# Nanobody substitutions against an MTH865-like protein

The target is an MTH865-like family protein from Methanocella.

Target sequence: MTIEKPNYSEFAQAPGGSGIKELEMMKVTIVSQMEGAGIKFPIKNKAELLKVFPKPTPMGCSYKGKTMTMFDLISRLNDSDFPLKNAGDVAAILTTRCFI

Starting nanobody, numbered sequentially along the chain: QVQLVESGGGLVQAGGSLRLSCAASGFTFSIKNMAWYRQAPGKEREWVAAIIFILDTIRYADSVKGRFTISRDNAKNTVYLQMNSLKPEDTAVYYCNVFTIDRNFNSYKYWGQGTQVTVSA

Modelled complex:
Amino acid sequence: MTIEKPNYSEFAQAPGGSGIKELEMMKVTIVSQMEGAGIKFPIKNKAELLKVFPKPTPMGCSYKGKTMTMFDLISRLNDSDFPLKNAGDVAAILTTRCFI
Amino acid sequence: QVQLVESGGGLVQAGGSLRLSCAASGFTFSIKNMAWYRQAPGKEREWVAAIIFILDTIRYADSVKGRFTISRDNAKNTVYLQMNSLKPEDTAVYYCNVFTIDRNFNSYKYWGQGTQVTVSA
Repeated sequence: MTIEKPNYSEFAQAPGGSGIKELEMMKVTIVSQMEGAGIKFPIKNKAELLKVFPKPTPMGCSYKGKTMTMFDLISRLNDSDFPLKNAGDVAAILTTRCFI
Repeated sequence: QVQLVESGGGLVQAGGSLRLSCAASGFTFSIKNMAWYRQAPGKEREWVAAIIFILDTIRYADSVKGRFTISRDNAKNTVYLQMNSLKPEDTAVYYCNVFTIDRNFNSYKYWGQGTQVTVSA
């Protein structure tokens, strides 16, 4: 039996929007979806992320009364945000976009 | 003590069916995913299907969609892989995989010993 231990980062609470509990659940959901989909890292671009999180993915966040879907969050990534080395890095960068 | 018990492998003719089982026990952190992978001789291990427990999401590799069905026993940490319309290219050792996340957001993957599936022409 083989045990693997990836490294994940956390973010501070977002004022006026999604709370820390909601963001933690979003991180867990992102990591679970990516690990469950058998993704090979690194993720090199948005197109690879969209295979894991296609447009109808029922996940997102709210900030200052505006709702952002997973598709909206991925769409806001720049080429310089890639490559993403593990599922935790994906979760961290996407949840950060909830505050913009 | 963590245990993964795979069963249901065997020899079957092309066009036939098999049902694999994987029972998980002894986990102290909540299981987030249970999945099937397979590895044919001389090839890398490849993802086949998964149940992602959050949002009750089920995923399949393109090569098995429409032929394989993953399901779970709601009362147990047990998943099944119903394999229909089997082809010789489905021949592989099939591995159960469990993914967990602890209180500190550390994640862990656990692998079973595998069960052989052989599909003859």

All structures and binding effects here are model predictions, and experiments might show something different.

## CDR2, CDR3 and the target's N-terminal stretch

Trial 1 makes F105->G and Y108->E in CDR3, where the two rings rest against target V28 and K5, respectively. The pair is predicted to be very damaging. The variant cannot be placed reliably, perhaps because glycine leaves the hydrophobic V28 uncovered.

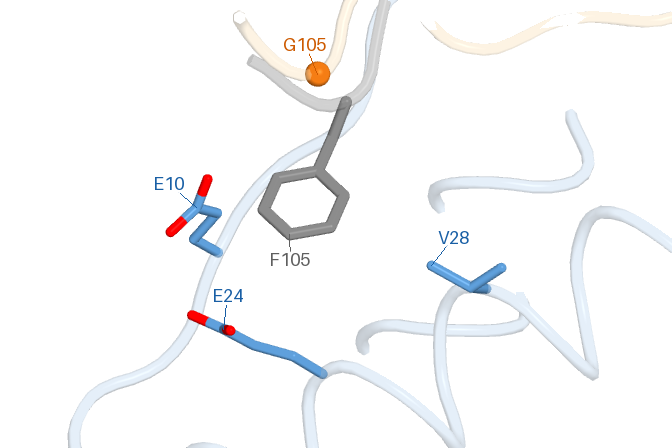
F105->G near target E24 and V28, with the old side chain gray, the new one orange and target residues blue. The close-ups each come from a single predicted structure, whose polar contacts are dashed; the text counts only contacts that most of the models share.

Trial 2 combines I52->N, at a CDR2 residue touching target S32, Q33 and G36, with Y108->D beside target K5. It scores far below the parent sequence, still the starting design. Its position on the target is uncertain, so neither substitution can be singled out.

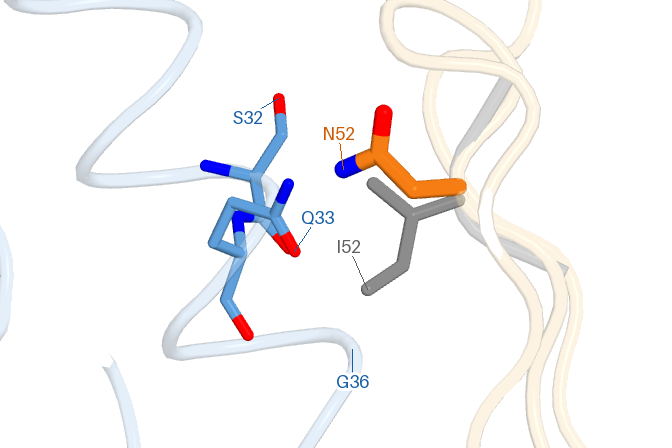
I52->N beside target S32, Q33 and G36.

In trial 3, T57->H replaces a hydrogen-bond partner of target Q33, and S107->W replaces a serine grazing target K5, P6 and Y8. Binding is predicted to weaken sharply. No dependable complex emerges; the larger rings may be hard to accommodate.

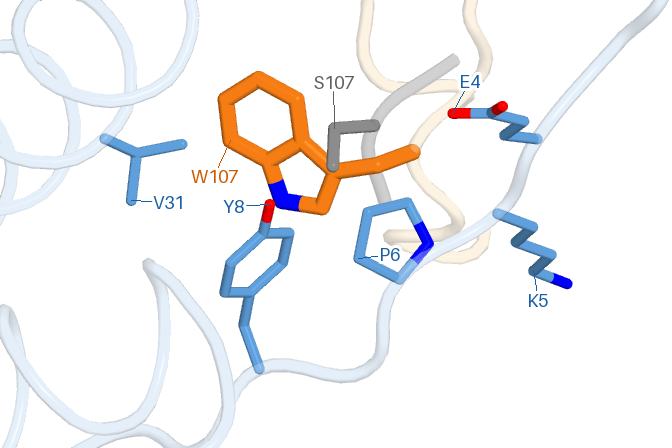
S107->W near target K5, P6 and Y8.

Trial 4 tests I54->N and K109->W. The isoleucine lies against target T29, and the lysine forms a salt bridge with target E35. This variant scores far below the parent sequence and has no clear placement. Giving up both a nonpolar contact and a charge pair is a plausible cause.

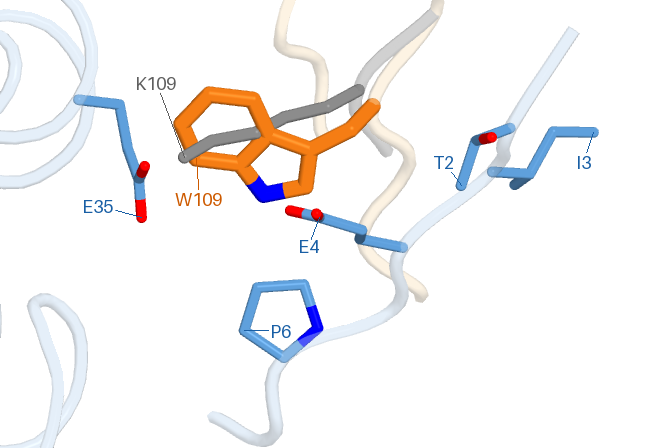
K109->W near target I3 and E35.

Trial 5 makes I52->T, F105->G and Y108->E, altering the contacts with target S32, Q33 and G36, with V28, and with K5. The combination is predicted to be severely damaging. Docking is again unresolved, so threonine at 52 does not rescue the trial 1 pair.

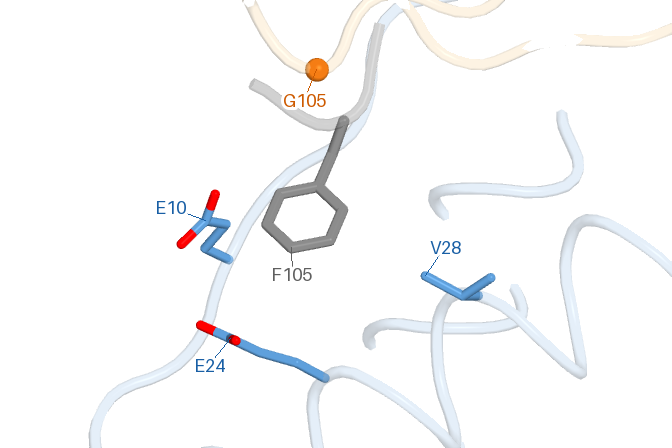
F105->G near target E10, E24 and V28.

Trial 6 joins the same I52->T and Y108->E to F29->D, at a CDR1 residue with no lasting target contact. It scores far above the parent sequence and takes its place. The nanobody shifts, and its T52 hydrogen-bonds to target Q33, while D29 and E108 make no stable contact. Binder N33 and R59 gain hydrogen bonds to the backbone of target E35 and Q33, respectively, though contacts from binder A50 to G36 and Y110 to I3 disappear.

Threonine's hydroxyl probably suits the glutamine amide, but no substitution is isolated. The contrast with trial 5 suggests that keeping F105, adding D29, or both, matters.

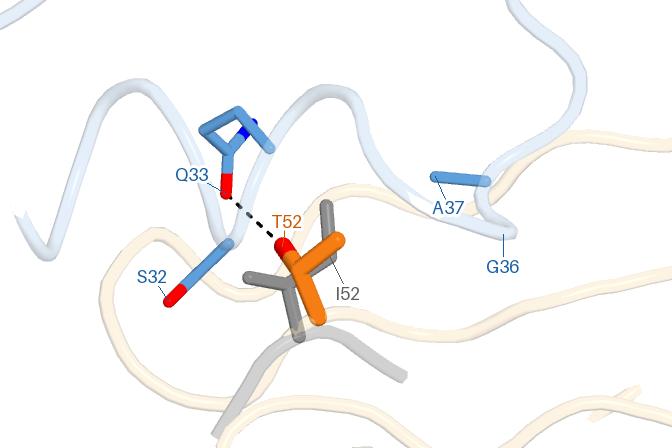
I52->T beside target S32, Q33, G36 and A37.

## The helix around V31 and the loop that follows

Trial 7 makes K32->H and F105->G. In the new parent sequence, K32 touches target V28 and S32, while F105 meets target I3, K5, E24 and V28 and shares a backbone hydrogen bond with I3. The predicted damage is large. H32 only brushes the target, G105 loses contact, and the shifted nanobody gives up hydrogen bonds to target M1 and T2. A new salt bridge from binder D56 to target K5 apparently cannot offset the thinner cover over the helix.

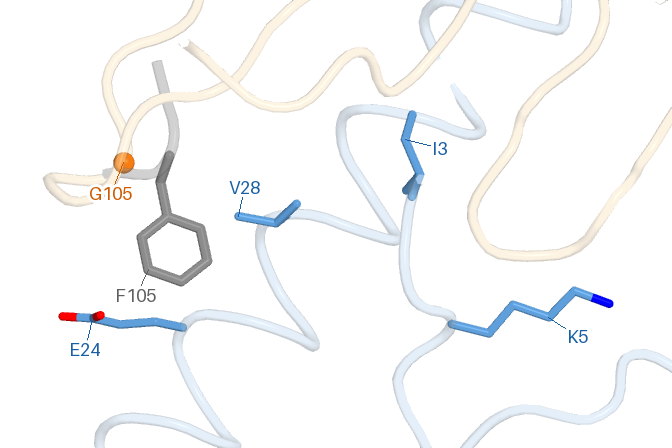
F105->G near target I3, K5, E24 and V28.

Trial 8 introduces R59->F, I101->N and S107->L. R59 hydrogen-bonds to the backbone of target Q33 and A37 and touches I39; I101 covers target I3, V28 and V31; S107 hydrogen-bonds to target M1. Predicted binding weakens greatly, with no trustworthy placement. Phenylalanine cannot supply arginine's hydrogen bonds, and asparagine is a poor match for valines, so either could contribute.

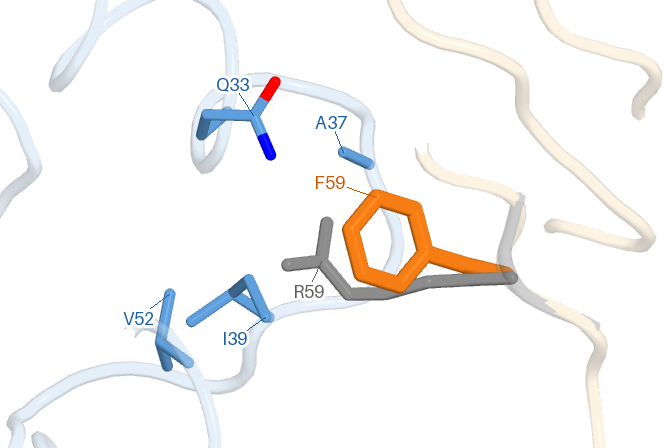
R59->F near target Q33, A37 and I39.

Trial 9 pairs F99->L, against target V31 and E35, with N106->K, at a hydrogen-bond partner of target T2. The pair is predicted to be advantageous and becomes the parent sequence. L99 keeps both contacts, while K106 has no persistent partner. Binder K32 gains a backbone hydrogen bond to target S32, I54 reaches target V28, and S107 bonds to target E35. Several CDR3 contacts with the target's N-terminus fall away. The smaller leucine may let the nanobody settle against the helix, although the lysine's share is unknown.

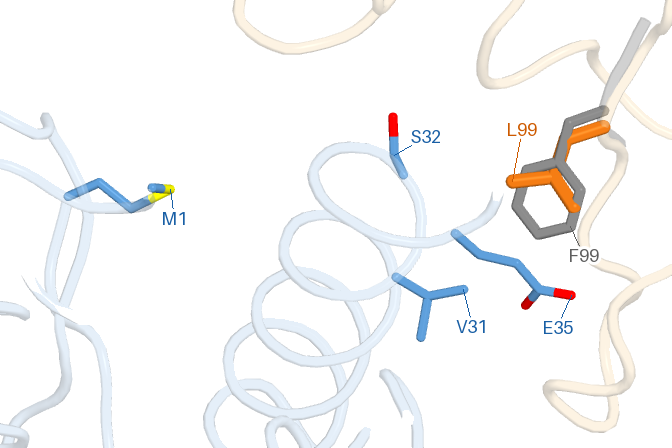
F99->L beside target V31, S32 and E35.

Trial 10 makes T57->Q and K109->S, at residues that hydrogen-bond to target Q33 and lie against target E35, respectively. The result scores below the parent sequence. Q57 preserves the bond and binder R59 adds contact with target A37, but S109 loses touch. Removing a long, positive side chain beside a glutamate is the likelier cost.

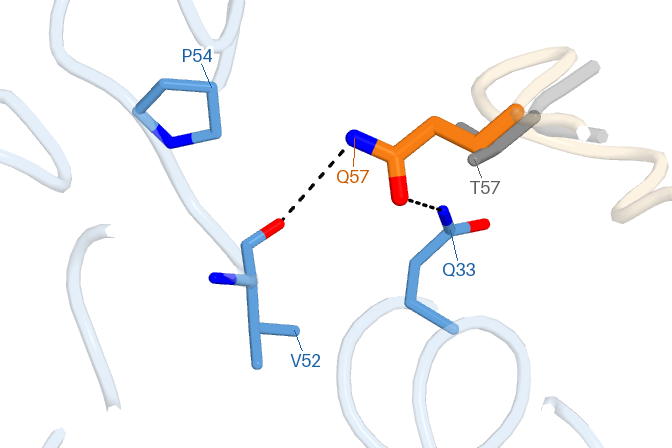
T57->Q near target Q33, V52 and P54.

Trial 11 combines R59->S, I101->N and K109->S, whose original side chains reach target Q33, A37 and I39, the V28/V31 patch, and E35. The model predicts much weaker binding and cannot settle on an arrangement. These short polar replacements probably leave too much of the site unengaged.

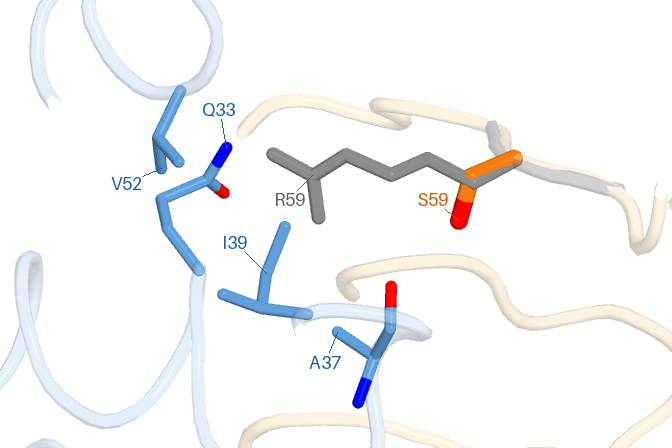
R59->S near target Q33, A37 and I39.

In trial 12, L99->S changes the residue against target V31 and E35, and F105->I the one against target E24 and V28. The variant scores far below the parent sequence. I105 retains its contacts, but S99 makes none that last, and in the shifted complex binder K32 and I54 both leave target V28. This suggests that position 99 needs nonpolar bulk, though I105 may share the blame.

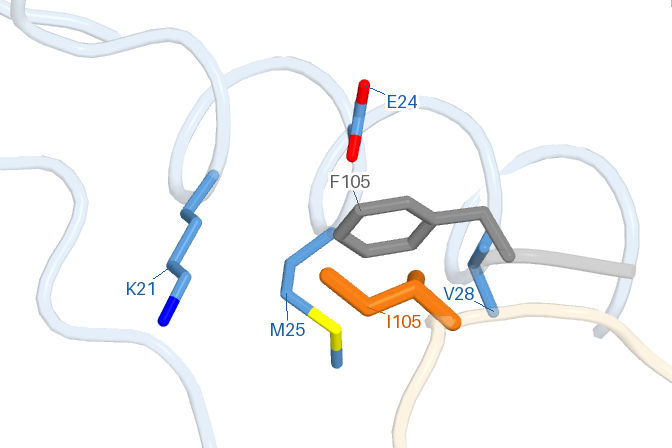
F105->I beside target E24, M25 and V28.

Trial 13 makes R59->H, F105->N and S107->Y. R59 bonds to the backbone of target Q33 and A37, F105 covers target E24 and V28, and S107 bonds to target E35. The set is predicted to be damaging. The nanobody moves: H59 touches target G36 and A37, N105 only skims its partners, and Y107 leans on target V31. Binder N33 gains a bond to target S32 but loses its bond to E35. The new contacts seem not to repay the lost hydrogen bonds and hydrophobic cover.

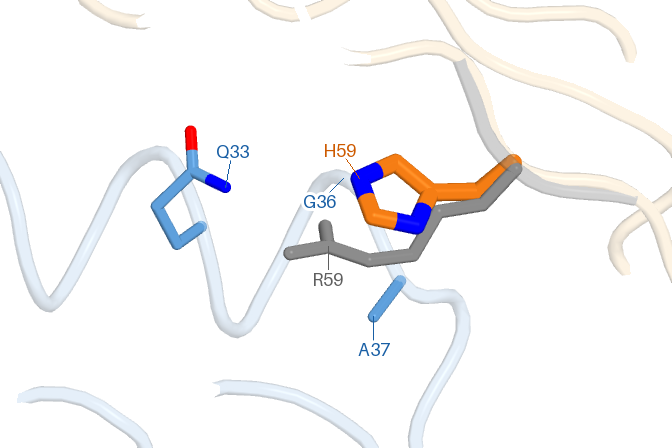
R59->H beside target Q33, G36 and A37.

## The helix face from V28 to Q33

Trial 14 applies I54->G, I101->Y and F105->M to residues that all touch target V28 and also reach T29, V31 and E24, respectively. Binding is predicted to weaken substantially. The placement is unreliable, possibly because a gap at 54 and a bulky ring at 101 spoil the fit.

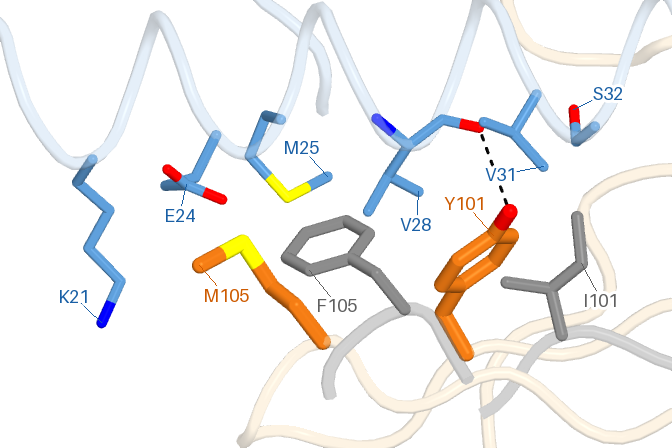
I101->Y and F105->M near target E24, V28 and V31.

Trial 15 brings together K32->Q, L55->M and I101->L. K32 meets target V28 and S32, L55 meets target T29, Q33 and P58, and I101 covers the two valines. Despite fairly conservative chemistry, it scores far below the parent sequence. No credible complex is available to explain why.

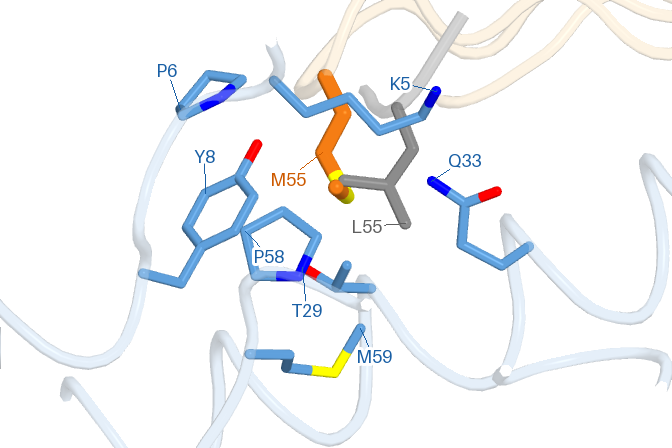
L55->M near target T29, Q33 and P58.

Trial 16 pairs I101->L, over target V28 and V31, with N33->F, at a binder residue that hydrogen-bonds to the backbone of target S32 and E35. The pair is predicted to be strongly damaging, and its docking stays uncertain. A phenyl ring cannot reproduce the amide's bonds, though leucine may also fit poorly.

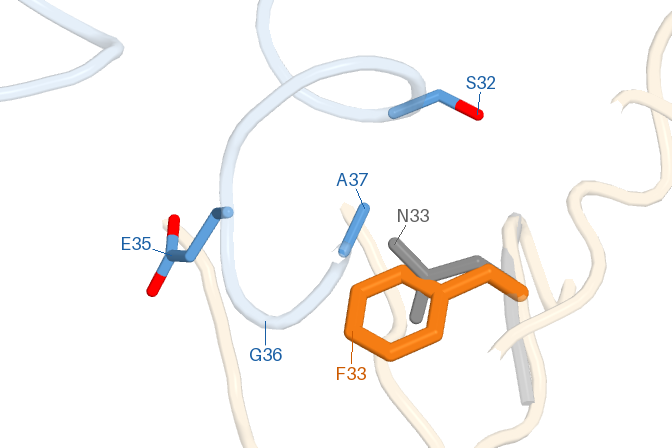
N33->F near target S32, E35 and G36.

Trial 17 tests I54->L, R59->Y and S107->D, changing the partners of target V28 and T29, of Q33, A37 and I39, and of E35. It scores far below the parent sequence, without a well-defined binding mode. Aspartate may repel E35, and tyrosine may miss the backbone groups that arginine reaches.

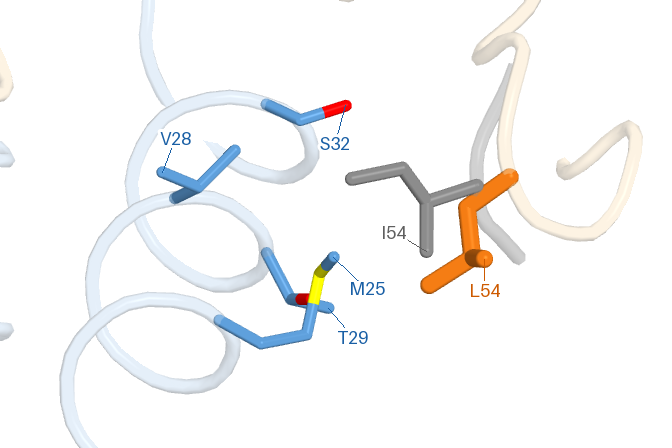
I54->L near target V28, T29 and S32.

Trial 18 makes T52->I, L55->N and I101->L. T52 bonds to target Q33, L55 rests on target T29, Q33 and P58, and I101 covers target V28 and V31. A large loss in binding is predicted, and the nanobody cannot be positioned with confidence. Losing the hydroxyl at 52 and nonpolar surface at 55 could both matter. I101->L recurs in poor variants but is never tested alone.

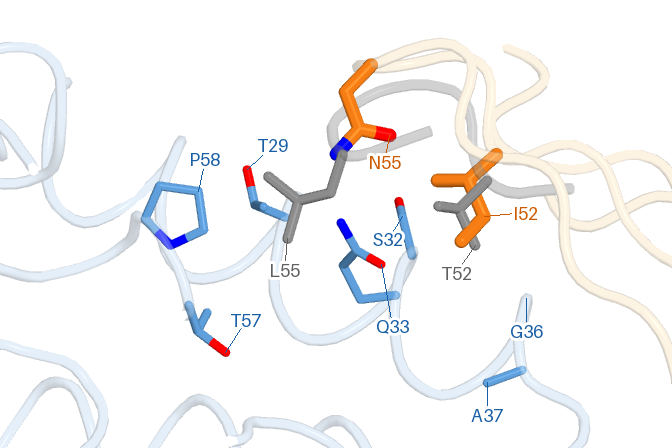
T52->I and L55->N near target T29, Q33 and P58.

## The interface as a whole

The best design comes from trial 9 and carries F29->D, I52->T, F99->L, N106->K and Y108->E. It scores far above the starting design, with a confidently modelled interface.

Final sequence: QVQLVESGGGLVQAGGSLRLSCAASGFTDSIKNMAWYRQAPGKEREWVAAITFILDTIRYADSVKGRFTISRDNAKNTVYLQMNSLKPEDTAVYYCNVLTIDRNFKSEKYWGQGTQVTVSA

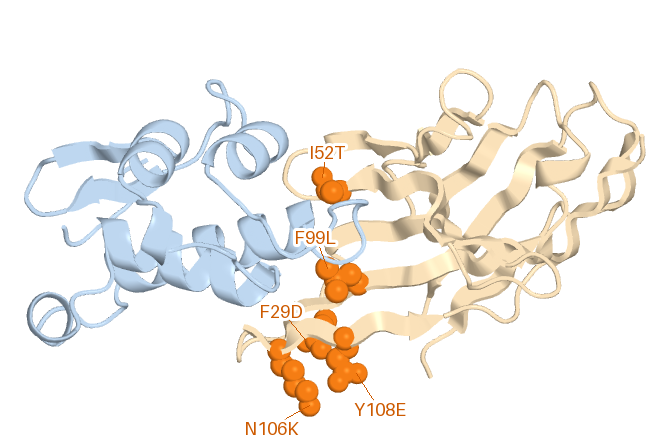
The final complex, with the target pale blue, the nanobody pale orange and side chains that differ from the start as orange spheres.

The predictions favor hydrophobic cover over target V28, T29 and V31, supplied by binder I54, L55, L99, I101 and F105, with K32 alongside. At the helix end and the following loop, they favor hydrogen-bonding side chains: binder T52 and T57 for target Q33, and binder N33, W47 and R59 for the backbone from S32 to A37. Near target E35, they favor serine at binder position 107 and lysine at 109. Contacts with the target's N-terminus appear more expendable.

They disfavor glycine or small polar residues over the valines, rings in place of binder N33 or R59, and every tested replacement of I101. Because substitutions always come in groups, these preferences at single positions remain inferences.